User: The target is an EthD domain-containing protein from an Acidobacteriota bacterium, and the binder is a nanobody.

Target sequence: MCYNHEKNNGGNIMYVIRNVFKCKPGKAKAAIDKFKAAHALMSDMNLGERILVDEVASFWTVVVEVTVDDLAAFGQAMQDRGSREDVQSAMSGYMDLVDSGYREVFRVA

Starting nanobody: EVQLVESGGGVVQPGGSLRLSCVASRISVSTVHVAWYRQTPGNQRDWLATILAPGFIEYADSVKGRFTVSRDNAKNTVYLQMNSLRPEDTALYYCRDMRDSYWGQGTLVTVSS

Backbone model:
């Protein structure tokens, strides 16, 4: 269940990271395309991400969800990738698509 | 309640450098999307750069290559490193949690020859 497809994580603490993006009207698909492009450049991480959109929720909400077993290591790896020029280029223009957002982290009970 | 506070502004000569800080309180800076803006009198605030909670970074074309955003989770701070400063960079600088619509007091940067 971790993003690296580790076997048998039954004894390990797992965390679900939800990155919530509140997109501008009609811009959710374009935002998803950018997130997918950026994630493809980080394929070595085996993110295993799930991208959710509002079904019955605030309009134009995109959630990118990842399950991990080490918050600090994952956070550092993502921050390092986010500084790369190719990832920045893939994400270029997201400010025209996204109004706001936040991040939530849950521990799997 | 104000959760992000800008600081580090000052007077610098053209070509100089300055690092601005955006210090979070009562929230973890890693749980928010943070954007930097600047404003000159009589004008709208201009977006400069954003670091999203997962760590993705984007820059406005006007500052790309000169400004760098970074985040130090241990100090609960987002930084804006400004290099090769020009007189047109003179402005009041703001950081904003993208969940909120309010603005802080800002930090003044003056680039003068």
């Amino acid at each position: 269940m971790c993003y690296n497809h580790e076997k048998n994580n039954g004894g390990n603490i797992m965390y679900v990271i939800r990155n919530v993006f509140k997109c501008k009207p009609g811009k959710a698909k374009a935002a998803i395309d950018k997130f997918k492009a950026a994630h493809a450049l980080m394929s070595d991480m085996n993110l295993g991400e799930r991208i959710l959109v509002d079904e019955v929720a605030s309009f134009w909400t995109v959630v990118v969800e990842v399950t991990v077993d080490d918050l600090a290591a994952f956070g550092q790896a993502m921050q390092d990738r986010g500084s790369r020029e190719d990832v920045q280029s893939a994400m270029s223009g997201y400010m025209d698509l996204v109004d706001s957002g936040y991040r939530e982290v849950f521990r799997v009970a | 309640e104000v959760q992000l506070v800008e600081s580090g502004g000052g007077v610098v000569q053209p070509g100089g450098s300055l690092r601005l800080s955006c210090v979070a309180s009562r929230i973890s800076v890693s749980t928010v999307h943070v954007a930097w803006y600047r404003q000159t009198p009589g004008n709208q605030r201009d977006w400069l750069a954003t670091i999203l909670a997962p760590g993705f970074i984007e820059y406005a074309d006007s500052v790309k290559g000169r400004f760098t955003v970074s985040r130090d989770n241990a100090k609960n701070t987002v930084y804006l490193q400004m290099n090769s400063l020009r007189p047109e960079d003179t402005a009041l600088y703001y950081c904003r949690d993208m969940r909120d619509s309010y603005w802080g007091q800002g930090t003044l940067v003056t680039v003068s020859s």

What is the site like?

Expert: It combines helices, including target M78, Q88, Y94 and M95, with strands, including target N19, F21 and D99 to R103. Every structure and effect on binding here comes from computation, not experiment. Numbering is sequential along each chain and follows no antibody scheme.

User: Each round mutates the parent, the best design so far. The starting nanobody has no reliable pose, so its contacts are unknown. Round 1 makes S to G at position 30 in CDR1, plus L to H at 52, F to Y at 56 and I to T at 57 in CDR2. Is this a gain-of-affinity combination?

Expert: No, it reduces predicted affinity. The variant cannot be placed reliably either, so contacts offer no explanation.

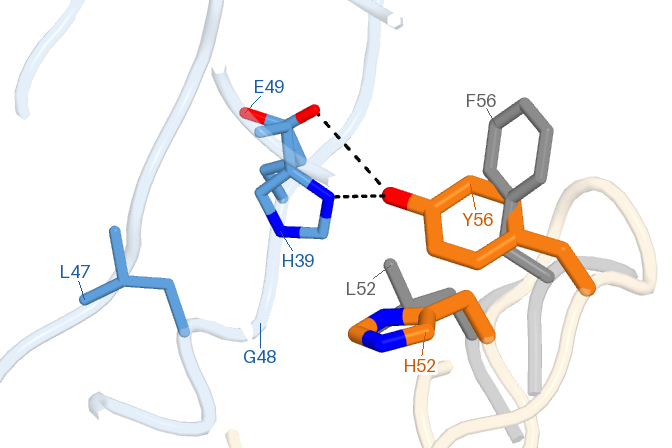
F to Y at 56 and L to H at 52 near target H39 and E49, with the old binder overlaid on the new pose (old side chains gray, new orange, target blue). Throughout, dashed lines are the polar contacts of just the one model drawn; the text counts only contacts that most of the models share.

User: Round 2 makes L to P at position 52 and I to L at 57, plus R to L at 99 and S to G at 101 in CDR3. Is it predicted to strengthen or weaken binding?

Expert: Predicted to weaken it. The pose stays uncertain, and no single mutation can be blamed.

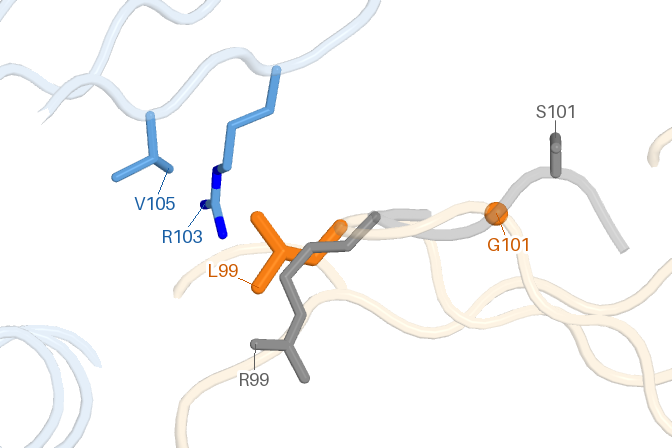
R to L at 99 and S to G at 101 near target R103 and V105, with the old binder overlaid on the new pose.

User: Round 3 makes H to V at position 33 in CDR1. Does it bind more tightly than the parent?

Expert: No, predicted binding is weaker. Without a dependable pose, the reason is unclear.

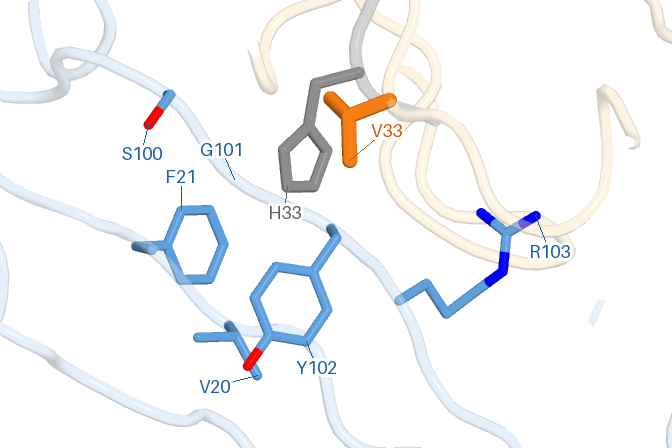
H to V at 33 near target F21, G101 and Y102.

User: In round 4, is A to Y at position 53 in CDR2 a gain-of-affinity mutation?

Expert: No, it reduces computed affinity. It adds considerable bulk, but where the ring sits is uncertain.

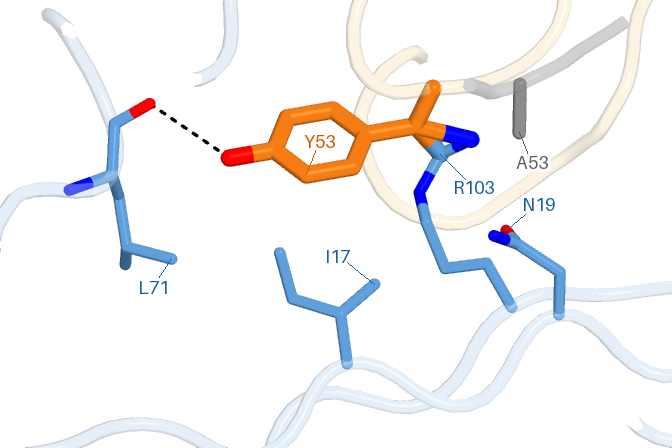
A to Y at 53 near target N19 and R103.

User: Round 5 makes L to I at position 52, P to S at 54, I to L at 57 and E to D at 58, all in CDR2. Should binding strengthen or weaken?

Expert: It is predicted to weaken, again with no trustworthy contacts to interpret. The starting nanobody remains the parent.

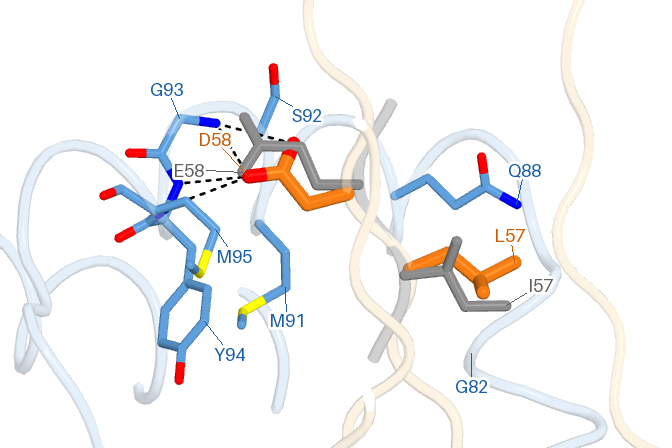
E to D at 58 and I to L at 57 near target Q88, G93 and Y94.

User: Round 6 makes H to W at position 33. Is binding tighter than the parent's?

Expert: Yes, it is predicted to bind more tightly, and this becomes the parent. A defined pose emerges, with binder W33 against target V20, F21, G101 and Y102. In this pose, the broad indole ring probably anchors the nanobody by covering nonpolar strand surface.

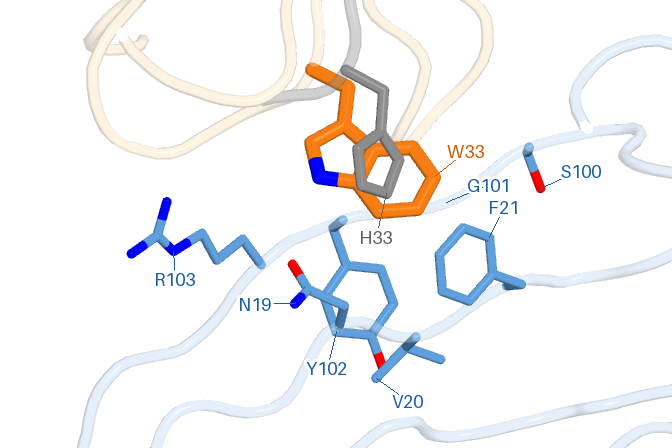
H to W at 33 near target V20, F21 and Y102.

User: Round 7 makes L to R at position 52, P to S at 54, R to V at 96 and R to Y at 99. Binder L52 and P54 only graze the target. In CDR3, R96 hydrogen-bonds to target D99's backbone, while R99 pairs backbones with target G101 and rests on Y102. Does affinity improve?

Expert: No, predicted affinity falls sharply, and the pose becomes uncertain. Losing binder R96's hydrogen bond may contribute.

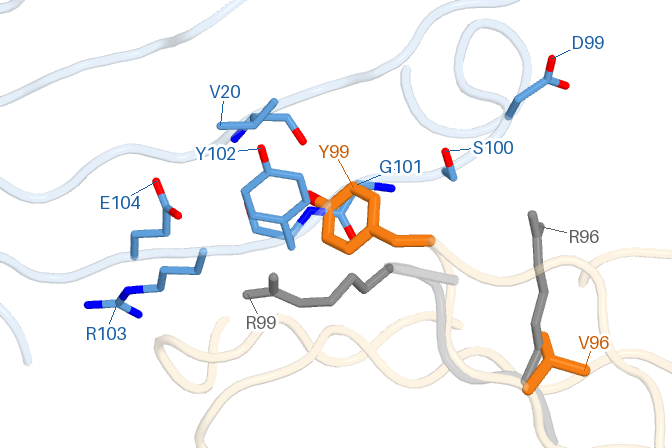
R to Y at 99 and R to V at 96, overlaid on the parent's pose near target D99 and Y102.

User: Round 8 makes F to N at position 56, E to L at 58, R to L at 96 and R to W at 99. Besides those arginine contacts, binder F56 touches target M78, and E58 hydrogen-bonds to target G93's backbone while touching Y94 and M95. Stronger or weaker?

Expert: Predicted to be much weaker, with no settled pose. Leucine side chains cannot replace those hydrogen bonds, though the individual effects are inseparable.

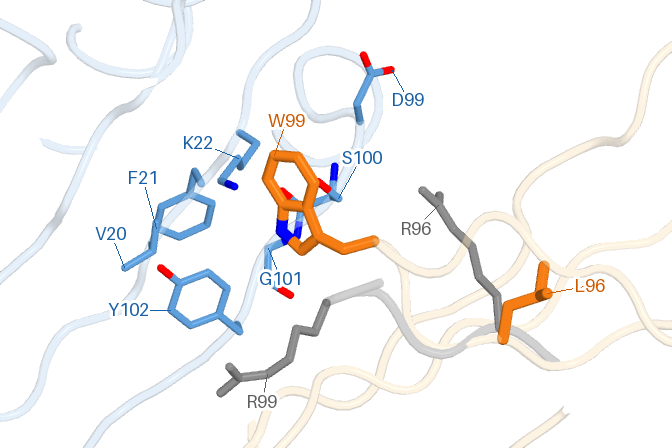
R to W at 99 and R to L at 96, overlaid on the parent's pose near target D99 and G101.

User: Round 9 makes W to F at position 33, P to S at 54, G to Y at 55 and R to Y at 96. Binder W33 and R96 hold the strands, P54 skims target Q79, and G55 skims target M78, Q79 and G82. Is binding tighter?

Expert: No, modelled binding is weaker. The placement turns unreliable, leaving the cause unresolved.

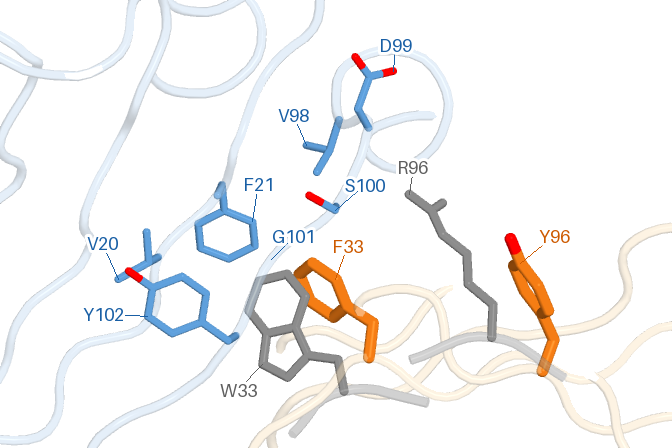
W to F at 33 and R to Y at 96 near target F21 and D99.

User: Round 10 makes L to R at position 52, F to L at 56, E to Y at 58 and S to T at 101. Binder F56 and E58 contact the target as before, L52 brushes target Y94 and R103, and S101 brushes target S100. Is affinity gained?

Expert: No, computed affinity drops steeply, and no clear pose remains. As in round 8, disturbing binder F56 and E58 may matter, but neither is isolated.

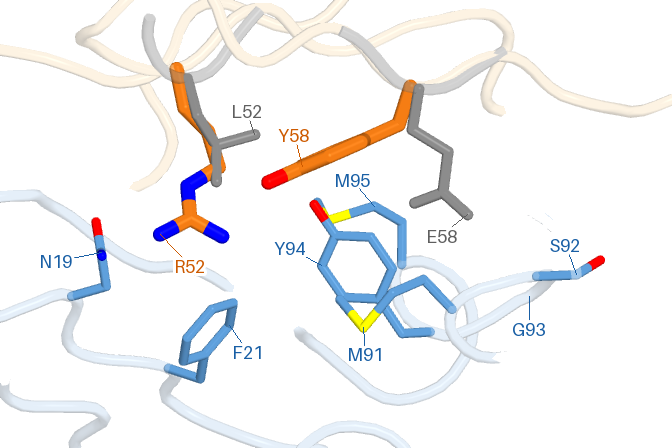
L to R at 52 and E to Y at 58, overlaid on the parent's pose near target G93 and Y94.

User: Round 11 makes A to V at position 53, P to R at 54, G to S at 55 and R to F at 99. The first three make only glancing contact, while binder R99 meets target G101 and Y102. Does binding strengthen or weaken?

Expert: It is predicted to weaken greatly, with the pose unresolved. Proline and glycine often shape turns, so replacing both might distort CDR2.

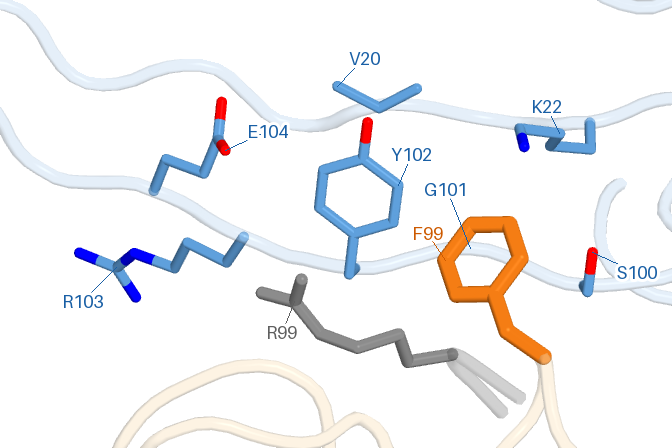
R to F at 99, overlaid on the parent's pose near target G101 and Y102.

User: Round 12 makes T to L at position 31, W to D at 33, E to D at 58 and R to K at 99. Binder T31 in CDR1 grazes target R103, W33 and R99 lie on the strands, and E58 meets target G93 to M95. Is binding tighter than the parent's?

Expert: Yes, predicted binding is far tighter, and all four mutations carry forward. The pose shifts. Binder L31 and D33 pack against target R103 and G101 respectively, each also pairing backbones with its partner. Binder D33 additionally touches and hydrogen-bonds to target Y94.

Binder D58 nestles against target S92 to Y94 and hydrogen-bonds to the backbones of G93, Y94 and M95. Binder K99 still touches target Y102, but it and binder M98 no longer pair with target G101. Binder P54 now meets target N19, and F56 reaches target A38 and M91.

Short carboxylate side chains are good hydrogen-bond acceptors and may allow a closer fit, but the credit belongs to the whole set.

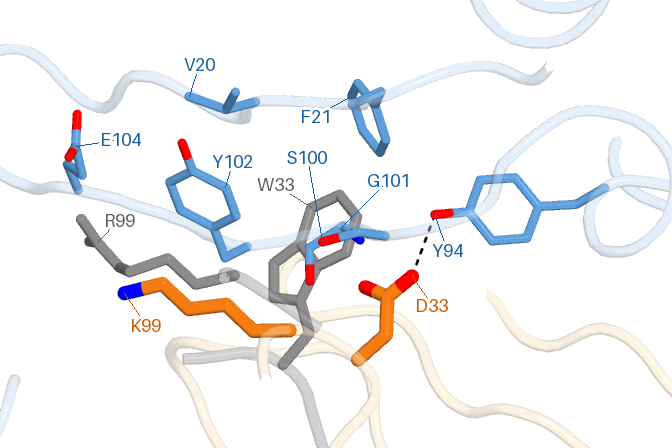
W to D at 33 and R to K at 99 near target Y94, G101 and Y102.

User: Round 13 makes M to G at position 98 in CDR3, whose backbone hydrogen-bonds to target S100. Is this a gain-of-affinity mutation?

Expert: No, it greatly reduces predicted affinity. Binder G98 loses that bond and only skims target S100 and G101. Glycine probably loosens the loop as well as removing nonpolar bulk.

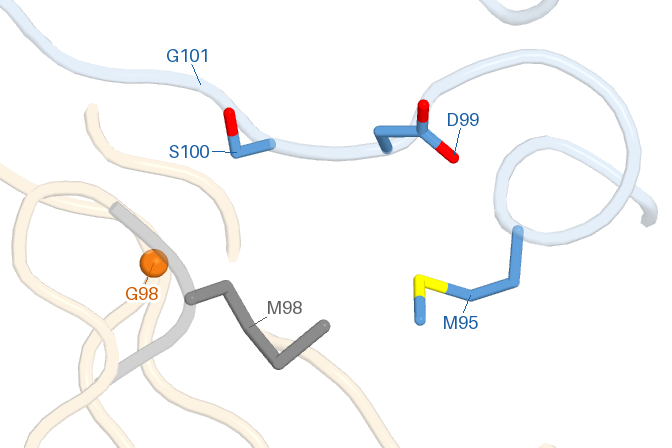
M to G at 98 near target M95 and S100.

User: Round 14 makes Y to N at position 59 in CDR2, where tyrosine just reaches target Q88. Is it predicted to strengthen or weaken binding?

Expert: Predicted to strengthen it, so N59 joins the parent. It hydrogen-bonds to target Q88, suggesting that a compact amide meets this glutamine better than a bulky ring does.

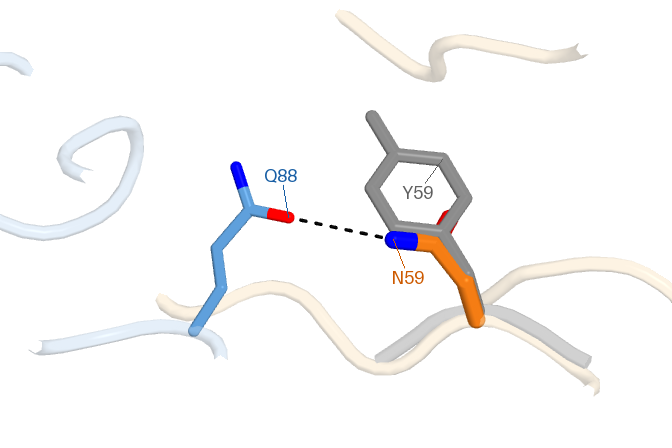
Y to N at 59 near target Q88.

User: Round 15 makes L to Y at position 52, where leucine now rests against target Y94. Does it bind more tightly?

Expert: No, modelled binding is far weaker, and the pose is no longer dependable. Tyrosine may be too large for the space leucine fills.

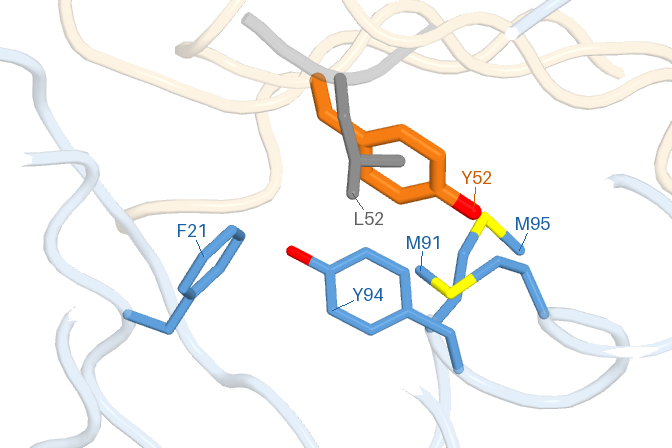
L to Y at 52 near target F21 and Y94.

User: Round 16 makes I to S at position 57, where isoleucine leans on target Q88. Does affinity improve?

Expert: No, predicted affinity falls a long way. Binder S57 hydrogen-bonds to target Q88, and D33 gains a bond to target G101's backbone, but binder framework residue R71 loses its bonds to target Q79. The new bonds apparently cannot repay that loss and the missing isoleucine packing.

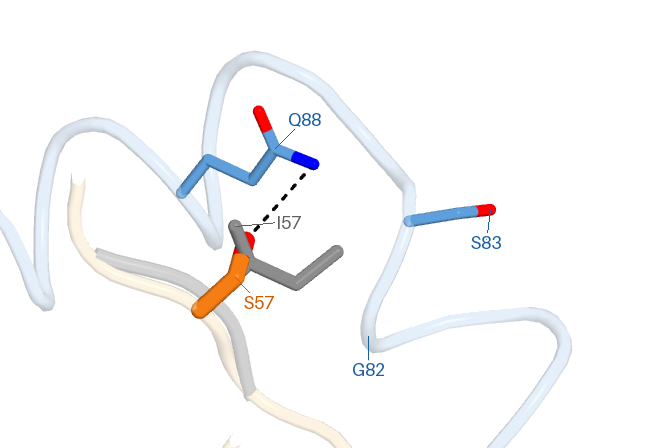
I to S at 57 near target G82, S83 and Q88.

User: Round 17 makes T to F at position 50 in CDR2, where threonine sits against target M95. Stronger or weaker?

Expert: Predicted to be much weaker, with no reliable placement. A ring can suit methionine, but there is probably too little room here.

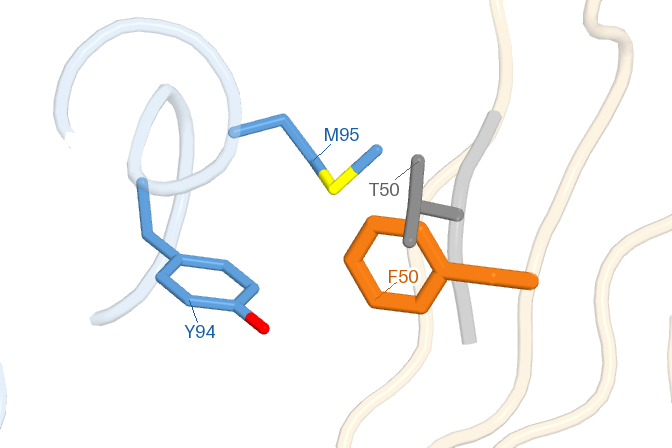
T to F at 50 near target Y94 and M95.

User: Round 18 makes T to Y at position 50, at that same contact. Is binding tighter than the parent's?

Expert: No, computed binding is far weaker. Binder Y50 lies against target Y94 and M95, but D33 loses its contacts with target Y94 and its backbone pairing with target G101. Crowding would explain both aromatic results.

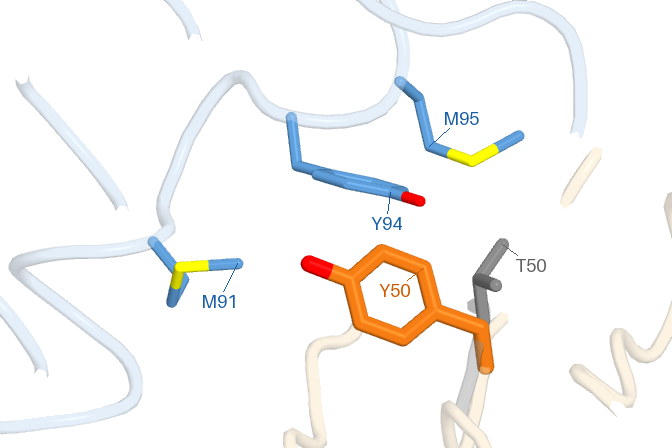
T to Y at 50 near target M91, Y94 and M95.

User: Which design is best overall?

Expert: The round 14 design, predicted to bind far better than the start. It carries L31, D33, D58, N59 and K99.

Final sequence: EVQLVESGGGVVQPGGSLRLSCVASRISVSLVDVAWYRQTPGNQRDWLATILAPGFIDNADSVKGRFTVSRDNAKNTVYLQMNSLRPEDTALYYCRDMKDSYWGQGTLVTVSS

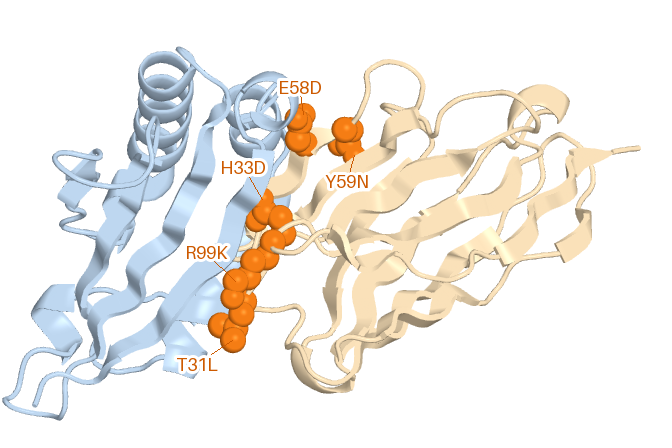
The final complex, with the target pale blue, the binder pale orange and side chains that differ from the start as orange spheres.

User: What does this target want from a binder?

Expert: Along the target's strand, the predictions favor backbone hydrogen bonds from binder L31, D33 and M98, with A53 and K99 against target Y102. They favor short polar side chains at specific partners: binder D33 at target Y94, D58 at the target's G93 to M95 backbone, and N59 at target Q88. Binder R71 adds bonds to target Q79. Of the retained mutations, only N59 is tested alone.

They also favor fitted nonpolar packing: binder F56 against target A38, M42, M78, V87 and M91, L52 on target Y94, I57 on target Q88, and W47, T50 and M98 around target M95.

They disfavor aromatic rings at binder position 50, tyrosine at 52, serine at 57 and glycine at 98. As positions 50 and 57 suggest, a new contact can cost more elsewhere than it adds.